Interviewer: The target is ribosomal silencing factor RsfS from Atribacterota: MNPKEKCLIVLEVADEKKMQDVVVLDLRNVFPVADYWIIGSAATFIQTKAIAEEIKKTLDSYSVQPFHIEGFDAGEWILMDYGDVIVHIFREEERQYYQLEKLWRNALLVYSKELQVNKFNEID

The starting binder is a nanobody: QLQLVESGGGLVQAGGSLRLSCTASGSTIMMGWFRQGPGKEREFVAVILVPHGTTYYVDSVKGRFTISRDNAKNTLYLQMNSLKSEDTAVYYCAAARVRDPSFDYWGKGTRVTVSS

Computed backbone of the complex, before any changes:
């Protein structure tokens, strides 16, 4: 499964589970290790865990396994490492504190539900 | 303001080891090492995502270099083993701070020279 297809599946799960303020950053020209970061949030750590579980379950059904999942027990910032795609699921408080999406000044925003951006048809 | 101070560079024979250090003066969300070899552009070497400790490496150093961090000392390390002449470069510590992260904080660099 290519990295774009992984993103589209994660975005479908995120929409179904009502993950908030979901964005996808294209890092291919900025960070050589991952192609995409997907970042979103939920109001509670119970919701962040539920989102992570559904993403894992759905990708498992396509035989796509994460290399690592970090921060699941606390649910404040869950990182799901699929290699070429990294999923970041924040509780709202922690997203506001870290502002992780600002880390890469030159990253291309290829998806944002809030800003009504979807450029997946225009990339590769 | 975030201040970064590197140390640990030097001259080493091929196959040898060095340990670089970088001390940060404030809270960071990500820290890492970049390098610039003679006549080359600055390239990514390794990063650590500070809250989780997740690490990433450029392919050419995987298995030879280990990035780590001492949270109590706010100090980043790069353990470089099995050094090759192609590893000769100025090594820069870089960081992004918490709350207004921009990967714009850089040390002055420490020189590593690997001789045959």
């Amino acid at each position: 499964m290519n990295p774009k297809e992984k993103c589209l599946i994660v975005l479908e799960v995120a929409d179904e589970k009502k993950m908030q303020d979901v964005v996808v950053l294209d890092l291919r020209n900025v960070f050589p290790v991952a192609d995409y970061w997907i970042i979103g949030s939920a109001a509670t750590f119970i919701q962040t865990k539920a989102i992570a579980e559904e993403i894992k379950k759905t990708l498992d059904s396509y035989s796509v396994q994460p290399f690592h999942i970090e921060g699941f027990d606390a649910g404040e910032w869950i990182l799901m490492d699929y290699g070429d795609v990294i999923v970041h699921i924040f509780r709202e408080e922690e997203r506001q504190y870290y502002q992780l999406e600002k880390l890469w000044r030159n990253a291309l925003l290829v998806y944002s539900k809030e800003l009504q951006v979807n450029k997946f048809n225009e990339i590769d | 303001q975030l201040q970064l101070v590197e140390s640990g560079g030097g001259l080493v024979q091929a196959g040898g080891s060095l340990r670089l250090s970088c001390t940060a003066s404030g809270s960071t969300i990500m820290m890492g090492w970049f390098r610039q070899g003679p006549g080359k552009e600055r390239e990514f070497v390794a990063v650590i995502l500070v809250p989780h400790g997740t690490t990433y490496y450029v392919d050419s150093v995987k298995g030879r270099f280990t990035i780590s961090r001492d949270n109590a000392k706010n100090t980043l390390y790069l353990q470089m083993n099995s050094l090759k002449s192609e590893d000769t470069a100025v090594y820069y510590c870089a960081a992004a701070r918490v709350r207004d992260p921009s990967f714009d904080y850089w040390g002055k660099g420490t020189r590593v020279t690997v001789s045959s």

Where do they meet?

Designer: On the target's strand residues W77 and L79, its F31 to V33 loop, and its partly helical stretch from Y97 to R105. Numbering runs sequentially along each chain, without an antibody scheme. Every structure and outcome here is computed rather than measured.

Interviewer: The first round makes I29P, L49G, T54P and F103Y in the binder. What happens?

Designer: I29 rests on target W77 and Y98, L49 on W77, and F103 on L103 and W104, while T54 grazes E70 and L79. The variant is a far poorer predicted binder, with no reliable placement on the target. Lost hydrophobic bulk or altered loop shapes could be responsible, but no single replacement can be blamed.

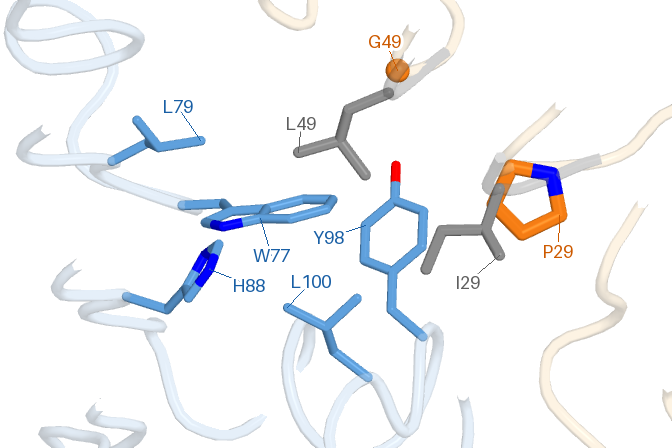
I29P and L49G, laid onto the earlier pose near target W77 and Y98, with old side chains gray, new ones orange and target residues blue. The close-ups each come from a single predicted structure, whose polar contacts are dashed; some don't hold up in repeat predictions, and the text doesn't count them.

Interviewer: What about T54V alone?

Designer: Threonine only brushes target E70 and L79. With valine, predicted affinity rises, making this the current lead. V54 sits against target H68 and E70, although binder D104 loses its salt bridge to R105. Exchanging a hydroxyl for a methyl probably improves packing.

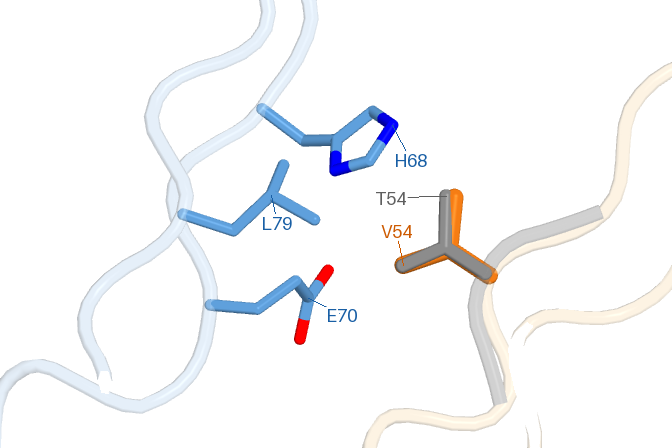
T54V beside target H68, E70 and L79.

Interviewer: And adding I29L, L49F, H52L and D104Y?

Designer: I29 and L49 both touch target W77. H52 meets E70, W77 and L79 and hydrogen-bonds to the W77 backbone, while D104 has no stable partner. The modelled interaction gets stronger, and all four are carried forward. L29 keeps target W77 and Y98, F49 reaches W37 and L103, L52 covers W77 and L79, and Y104 lies against L103, bonding to its backbone. Binder S102 also engages target K102 and R105. Broader hydrophobic coverage may explain the gain.

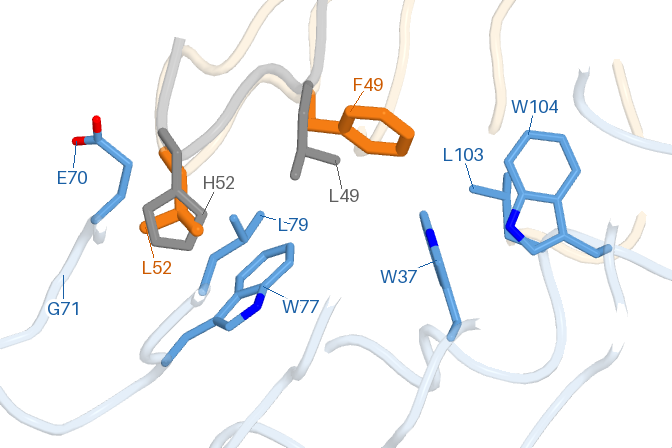
H52L and L49F among target W37, W77, L79 and L103.

Interviewer: What does reverting one of those, Y104D, do?

Designer: It removes the tyrosine holding target L103, and predicted affinity falls. Aspartate restores the salt bridge to target R105, but binder S102 loses its contacts. Here the charge pair seems worth less than the arrangement tyrosine supports.

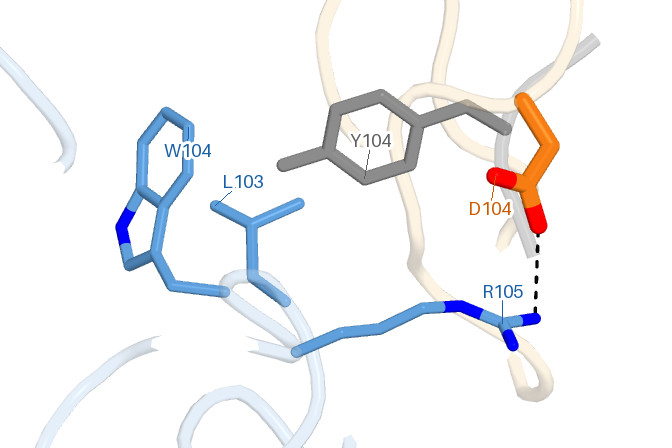
Y104D near target L103, W104 and R105.

Interviewer: How does V54F fare on the current lead?

Designer: Valine touches target H68, E70 and L79. Phenylalanine gives a poorer predicted binder. It retains only L79, and binder Y56 loses a hydrogen bond to target D81, so the ring may be too bulky for this spot.

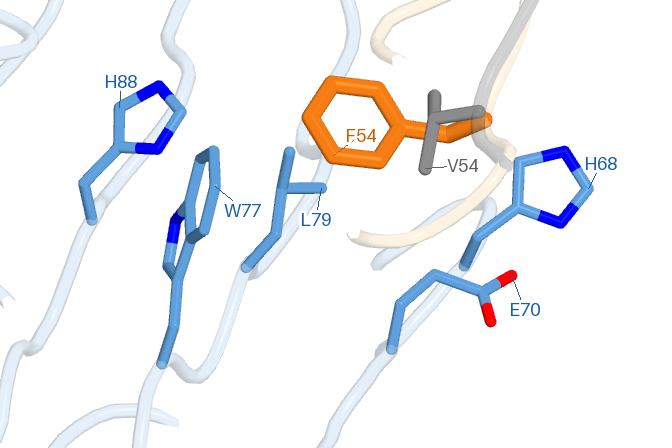
V54F with target H68, E70 and L79.

Interviewer: And Y56T?

Designer: Tyrosine lies against target F31, V33 and I86, besides bonding to D81. The modelled interaction gets much weaker. Threonine reaches only V33, apparently too short to span the hydrophobic patch or bring its hydroxyl to the carboxylate.

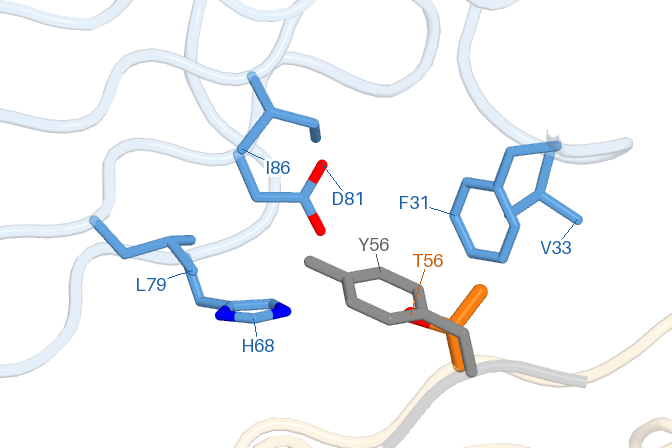
Y56T with target F31, V33, D81 and I86.

Interviewer: The next round combines F49L, L52F, R99G and Y104D. What follows?

Designer: F49 contacts target W37 and L103, L52 contacts W77 and L79, R99 meets Y97, and Y104 holds L103. Predicted affinity is about level, so the current lead stays. L49 shifts to target W77, F52 adds E70 and G71, G99 makes only glancing contact, and D104 pairs with R105. Since Y104D alone is costly, something else here probably compensates, perhaps the wider reach of F52.

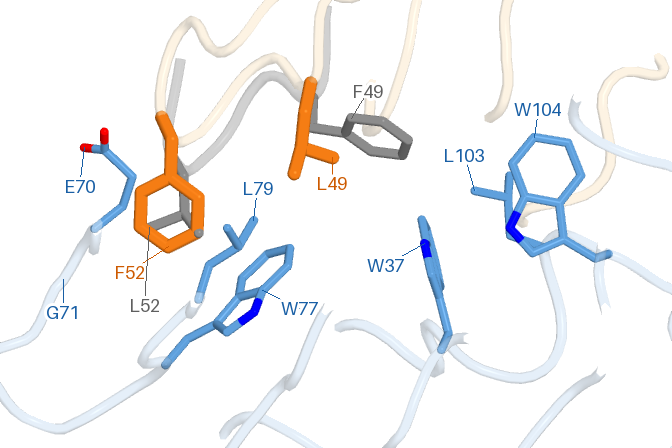
L52F and F49L among target W37, E70, G71 and W77.

Interviewer: What about F49W with R99V?

Designer: These replace the ring on target W37 and L103 and the arginine on Y97. Predicted affinity falls sharply, and no dependable binding geometry emerges. Tryptophan may overfill the space, but its effect cannot be separated from valine's.

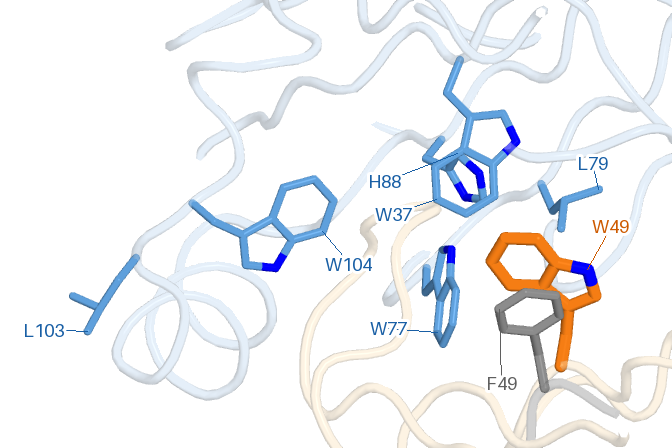
F49W near target W37, W77 and L103.

Interviewer: And P51G, L52F, P101A and Y104D together?

Designer: P51 sits on target W77 and Y98, L52 on W77 and L79, P101 on Q99, K102 and L103, and Y104 on L103. The result is a much poorer predicted binder. G51 has no lasting contact, though F52 adds target E70, A101 makes a backbone hydrogen bond with L103, and D104 pairs with R105. L52F and Y104D also appear in the neutral combination, so suspicion falls on losing the prolines' packing and stiffness.

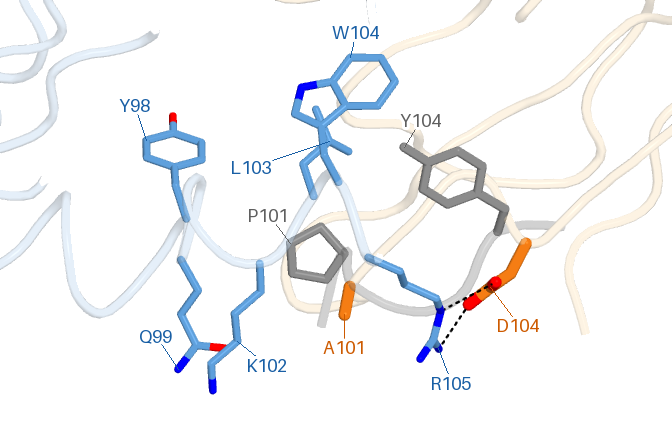
P101A and Y104D along target Q99, K102, L103 and R105.

Interviewer: What happens with R99V and P101L?

Designer: R99 leans on target Y97, and P101 on Q99, K102 and L103. The modelled interaction gets far weaker. V99 comes away from the target, L101 keeps only Q99, and binder S102 and Y104 lose their hydrogen bonds. The pair probably unsettles the whole loop.

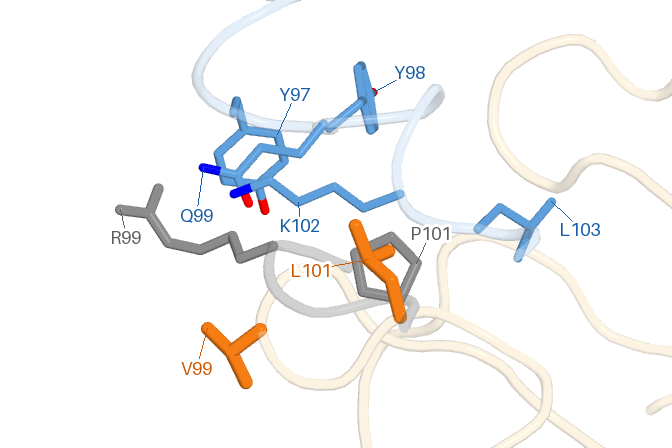
P101L and R99V beside target Y97, Q99, K102 and L103.

Interviewer: And L52I?

Designer: Leucine covers target W77 and L79. Predicted affinity hardly moves, and the current lead keeps leucine. Isoleucine covers the same pair, suggesting that either branching pattern fits.

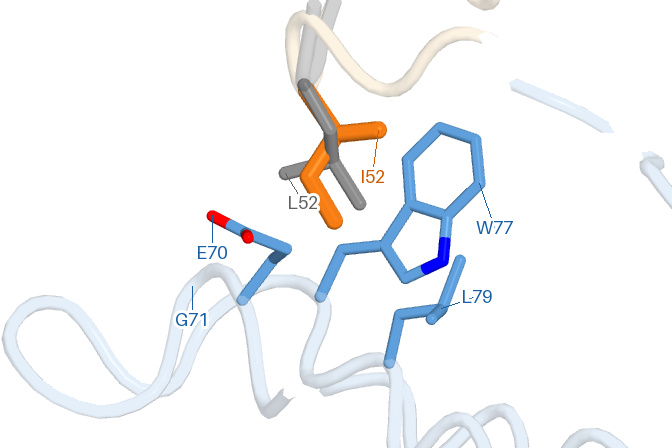
L52I against target W77 and L79.

Interviewer: How about F49M with V54K?

Designer: F49 touches target W37 and L103, and V54 touches H68, E70 and L79. This makes a poorer predicted binder. M49 trades target L103 for W77, and K54 forms a salt bridge with D81, while binder Y56 loses its bond to that residue. Lysine may compete with tyrosine for the carboxylate, though losing the ring at 49 could also matter.

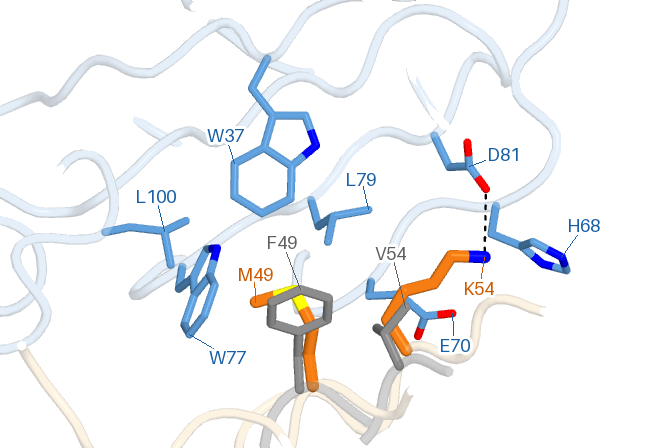
V54K and F49M among target W37, W77, L79 and D81.

Interviewer: What do M30A and V98P do?

Designer: M30 rests on target L103, and V98 on Y97 and Y98. Predicted affinity rises, and both replacements join the current lead. A30 has no persistent contact, while P98 keeps both tyrosines. Binder R99 gains target Q99 and a backbone hydrogen bond with Y98, and binder F103 regains target L103, although binder P101 loses its packing. Proline may set a useful loop shape, or alanine may make room.

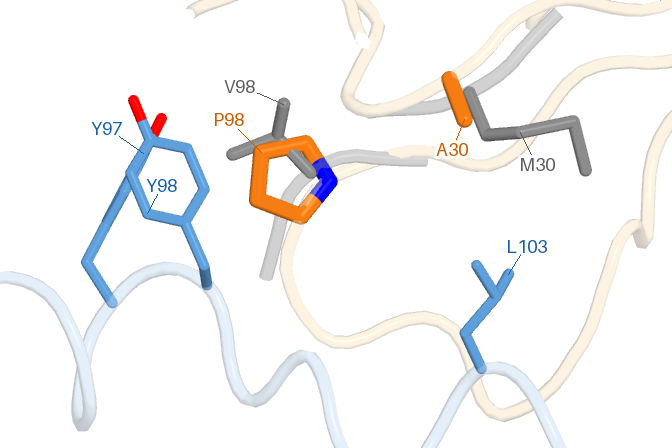
V98P and M30A near target Y97, Y98 and L103.

Interviewer: And Y56H with D100Y?

Designer: Y56 contacts target F31, V33 and I86 and bonds to D81, whereas D100 just skims K102 and L103. There is a large fall in predicted affinity. H56 keeps only target F31 and V33, and Y100 scarcely reaches K102. The resemblance to Y56T points to the lost tyrosine, without clearing D100Y.

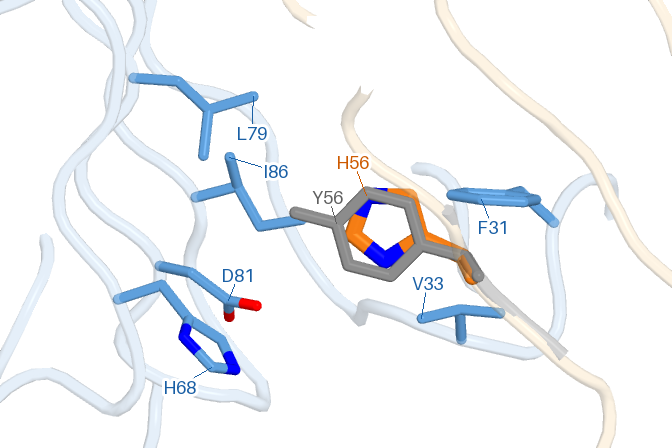
Y56H with target F31, V33, D81 and I86.

Interviewer: What comes of P98N?

Designer: Proline lies against target Y97 and Y98. With asparagine the modelled interaction gets weaker, even though it touches both and adds a hydrogen bond to Y97. The contacts don't explain this; lost rigidity is one possibility.

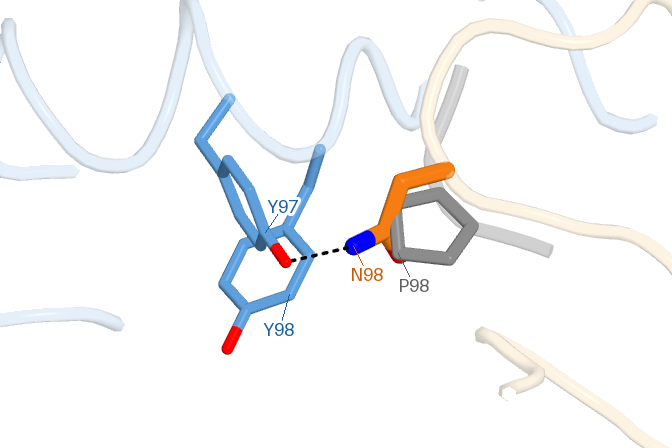
P98N beside target Y97 and Y98.

Interviewer: And Y104D on this current lead?

Designer: By now Y104 has no regular target partner. Predicted affinity is essentially unchanged, so tyrosine stays. D104 again pairs with target R105. The replacement probably costs less than before because tyrosine's hold on target L103 is already gone.

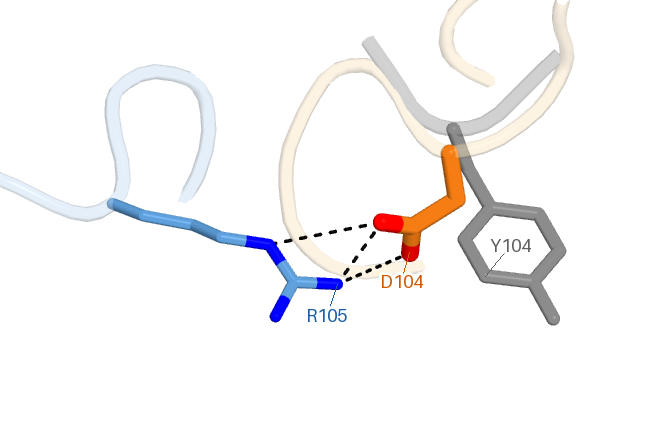
Y104D beside target R105.

Interviewer: Which design is best overall?

Designer: The one carrying I29L, M30A, L49F, H52L, T54V, V98P and D104Y. It is a far better predicted binder than the start, with a confidently modelled interface: QLQLVESGGGLVQAGGSLRLSCTASGSTLAMGWFRQGPGKEREFVAVIFVPLGVTYYVDSVKGRFTISRDNAKNTLYLQMNSLKSEDTAVYYCAAARPRDPSFYYWGKGTRVTVSS

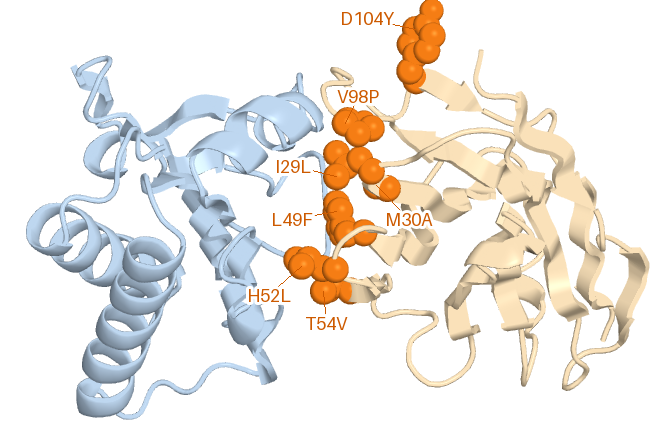
The final complex, with the target pale blue, the binder pale orange and side chains that differ from the start as orange spheres.

Interviewer: So what does this target want from a binder?

Designer: The predictions favor hydrophobic side chains around target W77, supplied by binder L29, F49, P51 and L52, with isoleucine also acceptable at 52. They favor a compact valine at 54 and, strongly, tyrosine at 56, which joins binder F44 and V47 on the target's F31 loop while bonding to D81. Proline at 98 suits target Y97 and Y98, in company with a small residue at 30. Binder R99 holds target Y97 to Q99, and binder F103 covers L103 and W104.

They disfavor shortening 56, a bulky ring at 54 and asparagine at 98. Combinations that remove the prolines at 51 and 101, put glycine or tryptophan at 49, or put valine at 99 also fare badly, though individual blame is uncertain. No variant that adds a salt bridge to target D81 or R105 raises predicted affinity, so the predictions favor close nonpolar packing that leaves binder Y56's hydrogen bond intact.